Side-chain substitutions in a minibinder against a GP-PDE domain-containing protein

The target was a GP-PDE domain-containing protein from Ferroacidibacillus organovorans, possibly a single domain of it, with the sequence MEIFAHRGASAHAPENTMAAFVAAYDQRADAIELDVHVAADGTIVVIHDDTVQRTTQGTGAVAQLTYDQLRRLDAGSIFGASFRGERIPTLAEVLDFVRSTSMRVNIEVKGANLSEERLLQLIRDHDMIERTIVSSFSWNVLRKMQAVDSGVQVAPLCTEFHVLTPDEAYARGFQAIHPHLRSLSPMYIRRAIDLGVSLRPYTVNRTEDVSALFRLGTHAIITDDPLRARRIVQQMRSGDRR

The starting design was a 64-residue helical minibinder with the sequence MTFDEKIKILVKAYKRAEDAETAEKILKLAEEVLENDVEDENDREYAEKFIKYIKEKIEELRRR

Co-folded model of the target and the binder:
């Protein structure tokens, strides 16, 4: 079972920062997950919200701020004083970092103001097409991205109120699903396995949920705490090994 | 009731809702859950997304 670090190792460092991504690497995550938006000057930046005030001392919409303005914000102090001066990264910076490792990157696209072709060109310029998964709640956006570059992997996001069954995913040509933890059942998981559709549930933080998904044969988990998830998986594998 | 228990009940009601008045009652209850029962950021984001979907369903039901 692979471990994806949700917005980096966000249990231990400020979400969607280089500190969180470096921490995910140090904690032996198999991949990082991150969110993107487009700044006023067209820079693709790494941040979850379309505004800055939850994760920085600043205010305003990401789309109304240039990257020069965004990089002046402190994205770390709200999480903890030792992270003072952490910045909102560009996607280019994060791709350079991930390229220097063996990790994959999962990029969540929100759909607004982001050109599929610009995103794919940036990923291609960093030689990261084959190590990138693009996820979205906008499933048609994912199909457009695959039409532009068939080498990029995609994964539809879903919830229990925005449902995608394994059969529907398979019929639409998706090879993976990123379902919310609350939308899962043993039957859902078994059906995905039978169809060869990979499952990467989010956000899986509780020991009980990590353990259950490992026993059920889930392909990966998306977690805030890759260190804890790694330890649980290692303990369960040690019970089965020598 | 916990956040998980309240959200599960509201999602079931959301799926069954066939008129805008029912969906509007569900919206009000979901907004109360967001205000009163959220303990962490992941639950807050889940509830906010659910509320967005309820609002979209209300608009769809009003067009009928």
């Amino acid at each position: 079972m692979e471990i994806f670090a949700h917005r980096g190792a966000s249990a231990h460092a400020p979400e969607n920062t280089m500190a969180a991504f470096v921490a995910a690497y140090d904690q032996r995550a198999d991949a990082i997950e991150l969110d993107v938006h487009v700044a006023a000057d067209g820079t693709i930046v790494v941040i979850h919200d379309d505004t800055v005030q939850r994760t920085t001392q600043g205010t305003g919409a990401v789309a109304q701020l240039t990257y020069d303005q965004l990089r002046r914000l402190d994205a770390g102090s709200i999480f903890g004083a030792s992270f003072r001066g952490e910045r909102i990264p560009t996607l280019a910076e994060v791709l350079d970092f991930v390229r220097s490792t063996s990790m994959r990157v999962n990029i969540e696209v929100k759909g607004a103001n982001l050109s599929e072709e610009r995103l794919l060109q940036l990923i291609r310029d960093h030689d990261m097409i084959e190590r990138t998964i693009v996820s979205s709640f906008s499933w048609n956006v994912l199909r457009k991205m695959q039409a532009v570059d068939s080498g990029v992997q995609v994964a539809p996001l879903c919830t229990e109120f925005h449902v995608l069954t394994p059969d529907e995913a398979y019929a639409r040509g998706f090879q993976a699903i990123h379902p919310h933890l609350r939308s899962l059942s043993p039957m859902y998981i078994r059906r995905a396995i039978d169809l060869g559709v990979s499952l990467r549930p989010y956000t899986v933080n509780r020991t009980e949920d990590v353990s259950a998904l490992f026993r059920l044969g889930t392909h990966a988990i998306i977690t805030d705490d890759p260190l804890r998830a790694r330890r649980i998986v290692q303990q369960m594998r040690s019970g089965d090994r020598r | 009731m916990t956040f998980d228990e309240k959200i599960k009940i509201l999602v079931k009601a959301y799926k069954r809702a066939e008129d805008a008045e029912t969906a509007e009652k569900i919206l009000k209850l979901a907004e109360e859950v967001l205000e009163n029962d959220v303990e962490d950021e992941n639950d807050r984001e889940y509830a906010e997304k659910f509320i967005k979907y309820i609002k979209e369903k209300i608009e769809e039901l009003r067009r009928r």

The site consisted mostly of target loops. One part held Phe137, the stretch from Thr159 to His162, His180 and the helical Arg182. The other was a polar region that included Arg7, Glu15, His48, Arg54, Thr203 and Asp224. The binder approached with its first and third helices, surrounding target Phe161 with Val11, Tyr14, Tyr46, Lys49, Phe50 and Tyr53. Binder Phe3, Asp4 and Asp43 met Arg182, while Glu41, Asn42 and Glu45 faced the polar region. Every structure and effect described here was computed rather than measured.

The first step, K8H/V11Y/F50M, was strongly disfavored by the calculation. In the starting binder, Val11 had rested against target Glu160 and Phe161, Phe50 had lain against Phe161, and Lys8 had only grazed Glu160. The variant could not be placed reliably. A bulky tyrosine may have crowded the loop, but the three effects could not be separated.

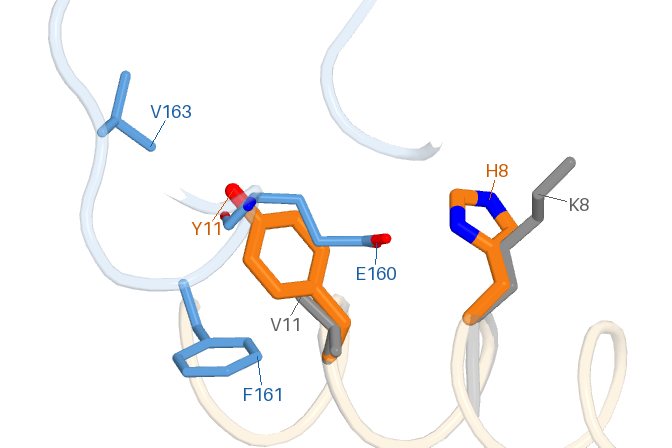
V11Y and K8H laid onto the earlier pose near target Glu160, Phe161 and Val163, with old side chains gray, new ones orange and target residues blue. The close-ups each come from a single predicted structure, whose polar contacts are dashed; the text counts only contacts that most of the models share.

Y53N, in the binder's third helix, weakened the modelled interaction. Tyrosine had spanned target Phe161 and His162, whereas asparagine reached only Phe161, and binder Glu45 also lost its salt bridge to target Arg54. A short amide probably offered too little surface to cover both rings.

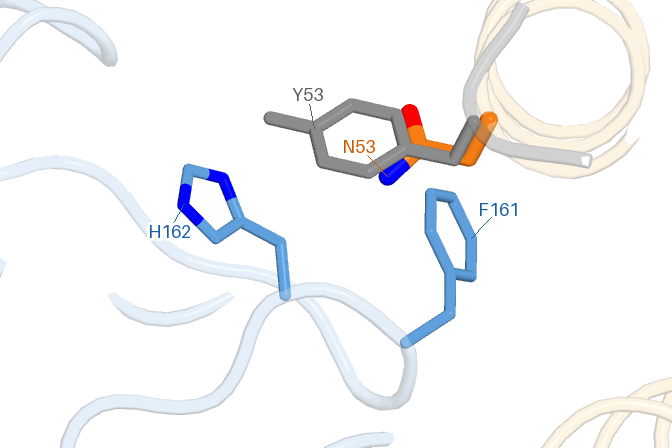
Y53N beside target Phe161 and His162.

The N42L/Y46F/K49R variant was predicted to bind far worse, and its position on the target was uncertain. Binder Asn42 had been hydrogen-bonded to target Asp224 and Tyr46 to Glu160, while Lys49 had lain against Phe137 and Phe161. Neither leucine nor phenylalanine can make those side-chain hydrogen bonds, which offered a plausible explanation without singling out one substitution.

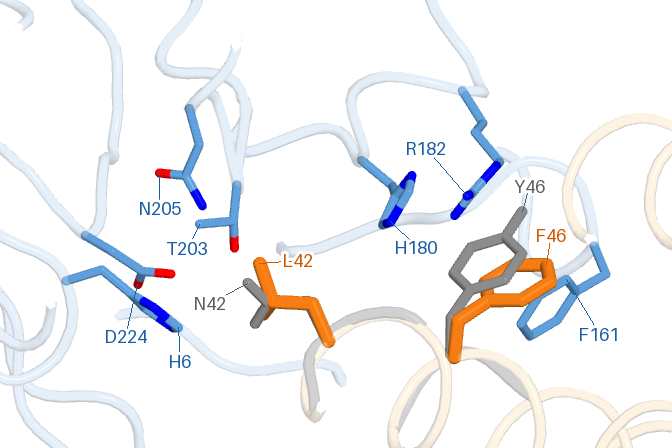
Y46F and N42L laid onto the earlier pose near target Phe161, His180, Arg182, Thr203 and Asp224.

E41R, in the third helix, was favored by the calculation, and this variant became the best design so far. The glutamate had packed against target Arg54 and formed a salt bridge with it. Arginine instead paired with target Glu15 and Asp224, although it lay near the positive Arg7 and Arg54. Reaching the two carboxylates apparently outweighed both that repulsion and the lost bridge.

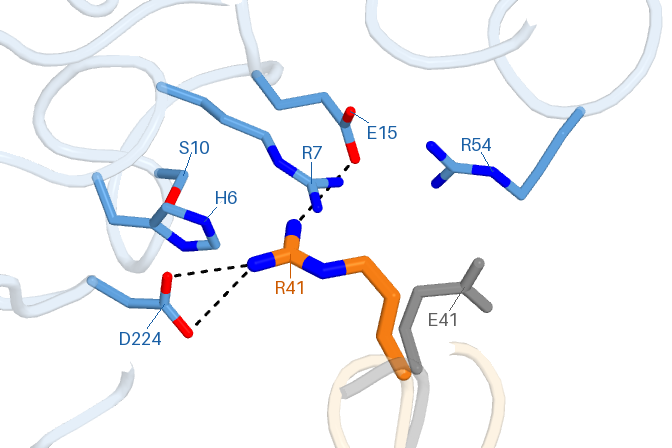
E41R among target Arg7, Glu15, Arg54 and Asp224.

Added to this Arg41 design, I7L/K25G/Y53F was predicted to be neutral and was not retained. Binder position 7 went from brushing target Glu160 to making no persistent contact, and position 25, in the second helix, made none with either residue. Phe53 still covered target Phe161 and His162 but lacked the hydrogen bond that tyrosine made to His162 in the Arg41 design. This suggested that the ring mattered more than its hydroxyl.

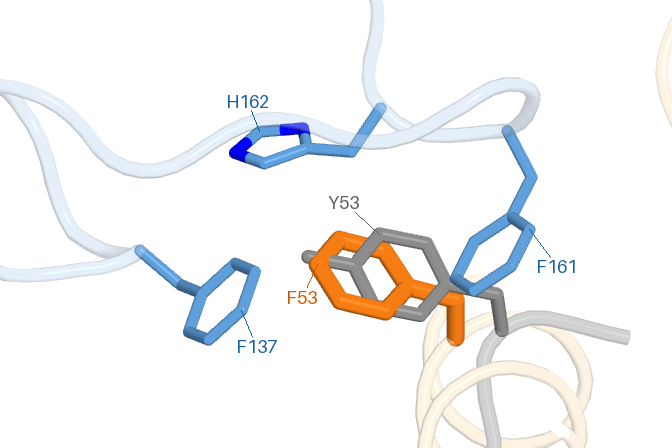
Y53F beside target Phe137, Phe161 and His162.

The modelled interaction became weaker with Y14H, in the first helix. Histidine still touched target Phe161, as tyrosine had, but binder Tyr46 lost contact with target Thr159, and Tyr53 no longer packed against His162. The smaller, more polar ring may have supported the surrounding cluster less well. A new hydrogen bond from binder Arg41 to target Ser10 did not compensate.

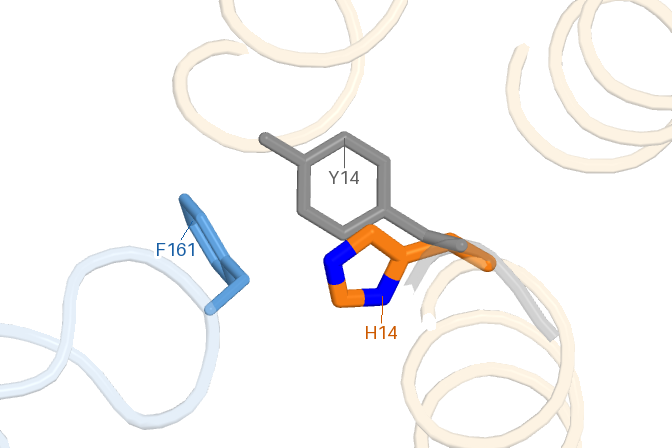
Y14H beside target Phe161.

Y46M was predicted to be deleterious. From the third helix, Tyr46 had contacted target Thr159, Glu160, Phe161, His180 and Arg182, with a hydrogen bond to Glu160. Methionine kept only Phe161 and His180, and binder Phe3 came away from Arg182. A flexible, nonpolar chain seemed unable to replace the broad ring and its polar tip.

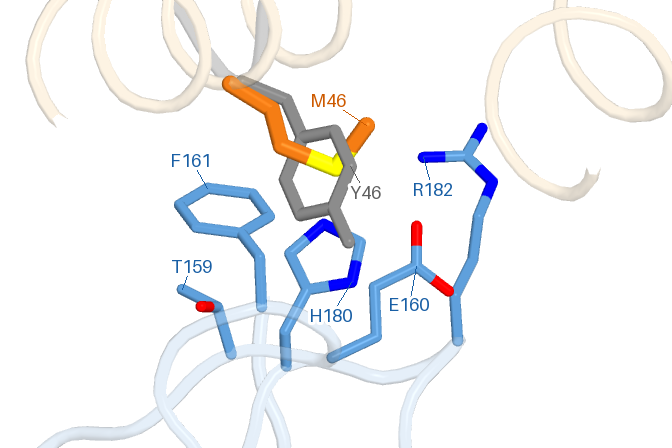
Y46M among target Thr159, Glu160, Phe161, His180 and Arg182.

The calculation also disfavored Y46Q. Of the tyrosine's target partners, glutamine retained only His180. Binder Phe3 again lost target Arg182, although Lys15 gained contact with Phe161. Glutamine can donate hydrogen bonds yet made none to Glu160, suggesting that polarity was insufficient without the shape and reach of tyrosine.

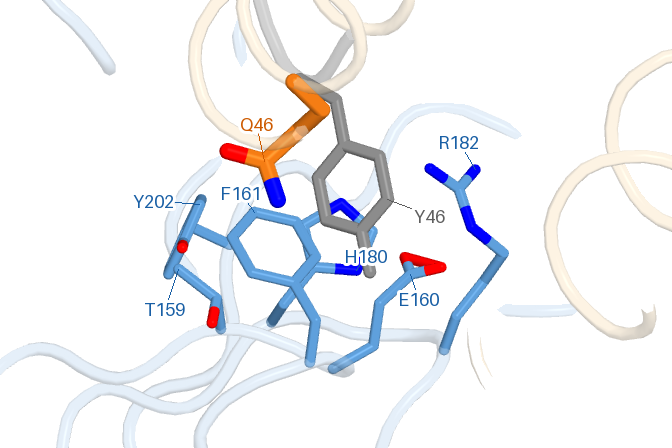
Y46Q near target Glu160, Phe161, His180 and Arg182.

V11R/R41M/Y46S was predicted to be severely deleterious, leaving no dependable model of the complex. It removed the binder's charged partner for target Glu15 and Asp224, reduced Tyr46 to a small side chain, and put a long cation where valine had fitted against Glu160 and Phe161. Any of these could have contributed.

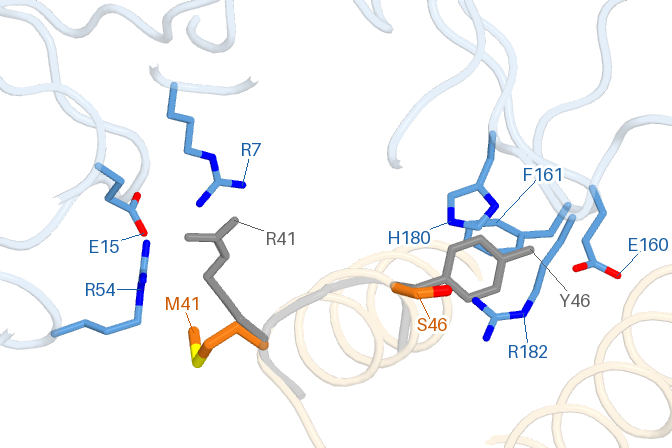
Y46S and R41M laid onto the earlier pose near target Arg7, Glu15, Arg54, Glu160, Phe161 and His180.

V11I left the modelled interaction essentially unchanged, so the best design so far kept its valine. Isoleucine lay against the same target residues, Glu160 and Phe161, while binder Tyr46 ceased to pack against Glu160. There appeared to be room for an extra methyl group on this branched side chain, but no evident reward for it.

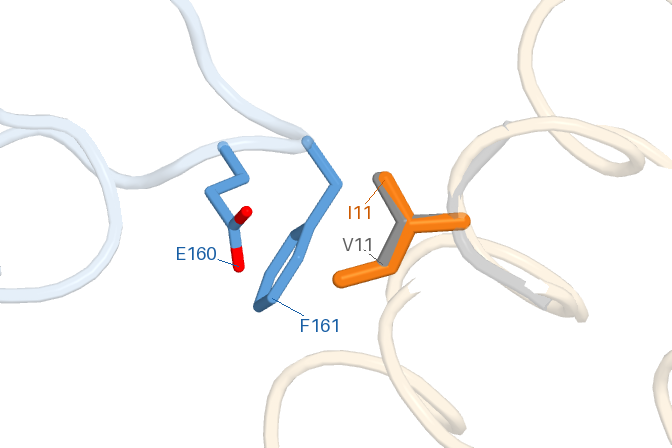
V11I beside target Glu160 and Phe161.

With Y46L/F50L/Y53I, predicted binding was much worse, and no convincing arrangement emerged. All three binder rings had contacted target Phe161, and the tyrosines had also hydrogen-bonded to Glu160 and His162. The replacements remained hydrophobic, so the result suggested that hydrophobicity alone could not stand in for this group of flat rings and hydroxyls.

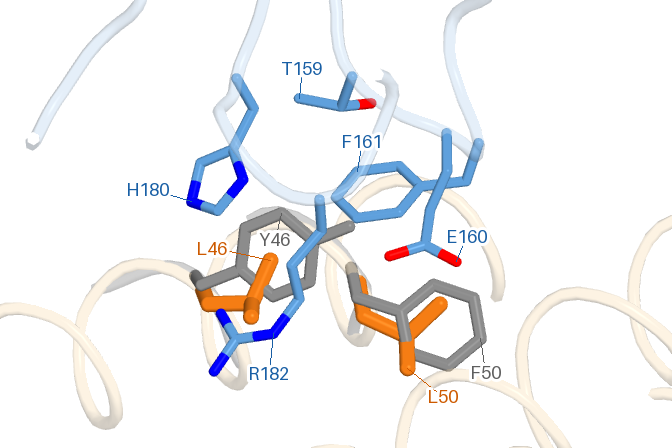
Y46L and F50L laid onto the earlier pose near target Glu160, Phe161, His180 and Arg182.

Y53M was disfavored by the calculation. Methionine stayed against target Phe161 but lost both the packing and the hydrogen bond with His162. Asparagine had likewise failed to reach His162, whereas phenylalanine had reached it in a neutral variant. Together these results pointed to an aromatic ring spanning both target residues as the useful feature.

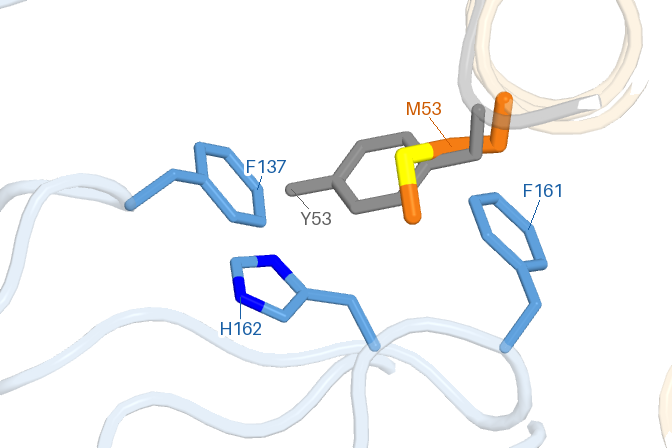
Y53M beside target Phe137, Phe161 and His162.

The modelled interaction weakened sharply with D4S/N42V/E45K, whose placement was unresolved. Binder Asp4 had formed a salt bridge with target Arg182, Asn42 a hydrogen bond with Asp224, and Glu45 salt bridges with Arg7 and Arg54. The new side chains could not reproduce these pairings, and Lys45 would presumably have faced the arginines with a like charge. The share of each substitution remained unknown.

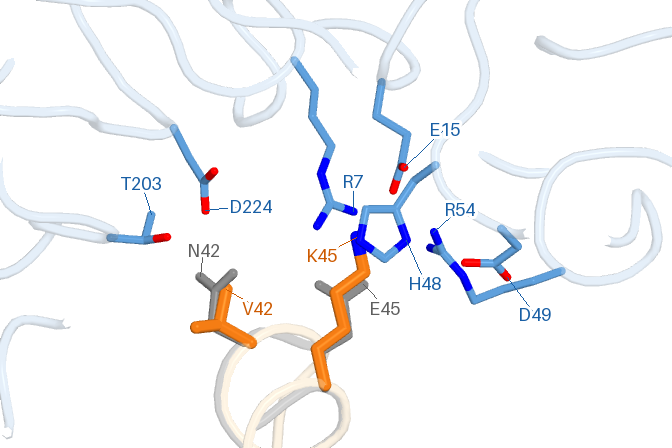
N42V and E45K laid onto the earlier pose near target Arg7, Arg54, Thr203 and Asp224.

F3H/V11Y/K15V, all in the first helix, was predicted to bind far worse and gave no trustworthy binding geometry. Binder Phe3 had rested on target Arg182, Val11 on Glu160 and Phe161, and Lys15 had hydrogen-bonded to the Glu160 backbone. Both variants containing Tyr11 had now fared very poorly, consistent with crowding, although tyrosine was not tested there alone.

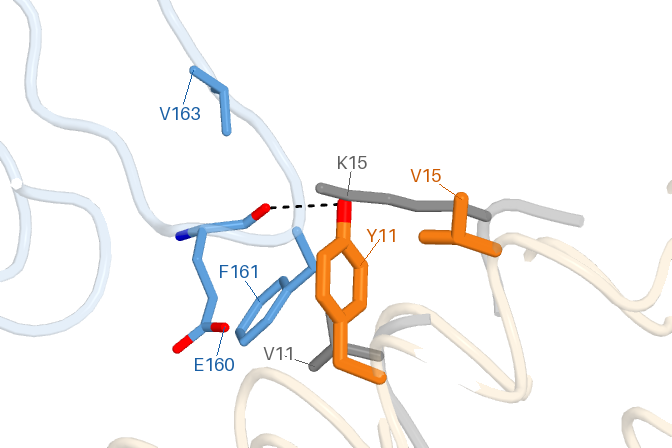
V11Y and K15V near target Glu160, Phe161 and Val163.

Y46K was strongly disfavored, and this substitution alone was enough to leave the binder without a well-defined position on the target. Although lysine might in principle pair with target Glu160, it would lack the ring that had lain against Phe161 and His180 and would bring positive charge near Arg182. That may explain why it fared worse than methionine or glutamine.

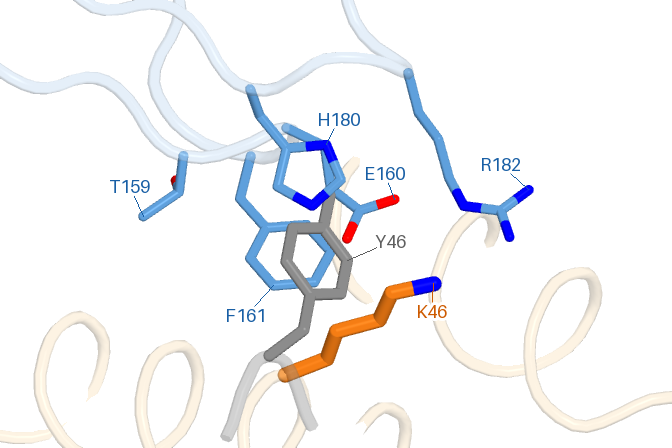
Y46K among target Thr159, Glu160, Phe161, His180 and Arg182.

The calculation disfavored F3Y/K8W/E45W. Binder Tyr3 only skimmed target Arg182, against which phenylalanine had packed, and Trp8 found no lasting partner. Trp45 lay against target Phe137 and Tyr202, giving up the glutamate's contact with His48 and its salt bridges to Arg7 and Arg54. Binder Asp43 also lost its bridge to Arg182. The new aromatic contacts apparently did not make up for these combined losses.

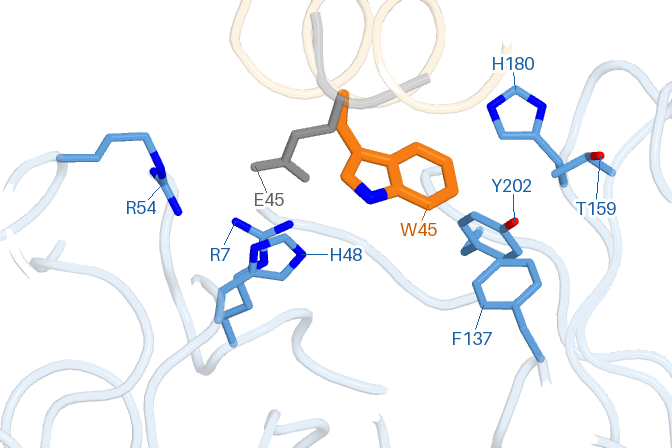
E45W near target Arg7, His48, Arg54, Phe137 and Tyr202.

I7L/V11I/K49L was predicted to be beneficial and replaced the Arg41 design as the best design so far. Binder Leu7 made no persistent target contact, Ile11 kept the valine's partners, and Leu49 lay against target Phe137 and Phe161, as lysine had. Binder Tyr46 exchanged its packing against Glu160 for an added hydrogen bond to that residue's backbone. Leucine plausibly suited the two phenyl rings better than a charged side chain did, and the other substitutions had appeared in neutral variants. K49L was not isolated, however, so the gain could be assigned only to the combination.

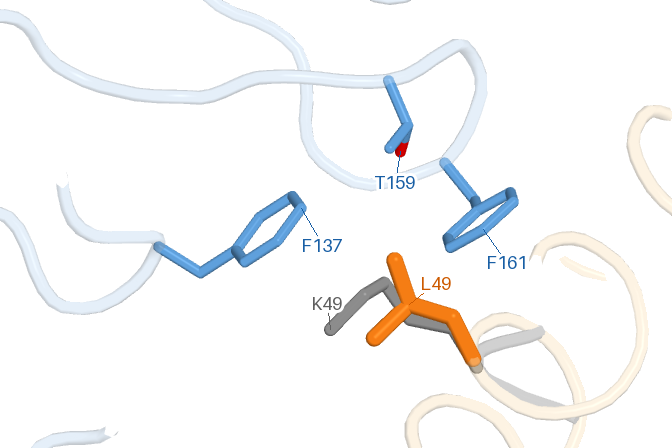
K49L beside target Phe137, Thr159 and Phe161.

On this new background, K15L made no appreciable difference to the modelled interaction and was not kept. The lysine's hydrogen bond to the backbone of target Glu160 gave way to glancing contacts with Glu160 and Phe161. That bond probably contributed little, or its loss was offset by the added nonpolar surface.

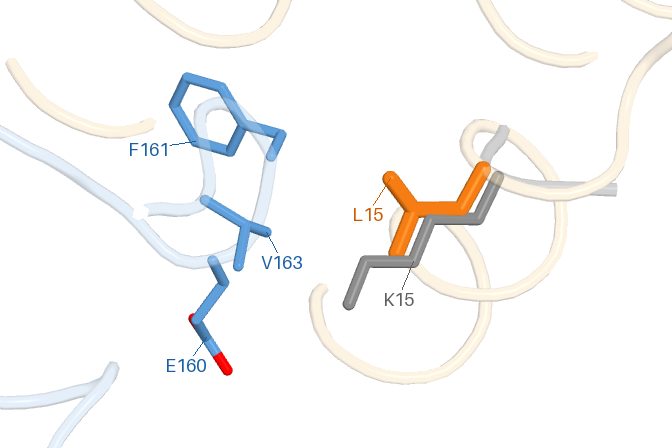
K15L beside target Glu160, Phe161 and Val163.

The best design overall carried I7L/V11I/E41R/K49L. It had a confidently modelled interface and was predicted to bind better than the starting design. Its sequence was MTFDEKLKILIKAYKRAEDAETAEKILKLAEEVLENDVEDRNDREYAELFIKYIKEKIEELRRR

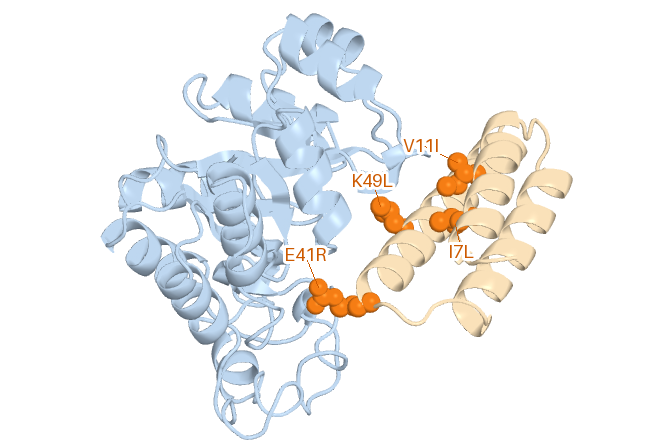
The whole final complex, with the target pale blue, the binder pale orange and the side chains that differ from the start shown as orange spheres.

Taken together, the predictions favored a binder that enclosed target Phe161 in aromatic and compact nonpolar side chains. Binder position 46 was best served by tyrosine, which combined broad packing with hydrogen bonding to Glu160. Position 53 called for a ring that also reached His162, and position 14 preferred tyrosine to histidine. Valine or isoleucine suited position 11. Phe50 and Leu49 completed the cluster, although neither was examined alone, while position 15 accepted lysine or leucine.

Around this cluster, the predictions favored matched polar groups, most clearly arginine at binder position 41 reaching target Glu15 and Asp224. The best design also kept Asn42 against Asp224, Glu45 against Arg7, and Phe3, Asp4 and Asp43 against Arg182, though the individual importance of these contacts was not established. The changes to avoid were non-aromatic residues at positions 46 and 53, above all lysine at 46. On the less direct evidence of combined substitutions, the predictions also argued against large side chains at position 11 and against removing the polar groups at positions 42 and 45.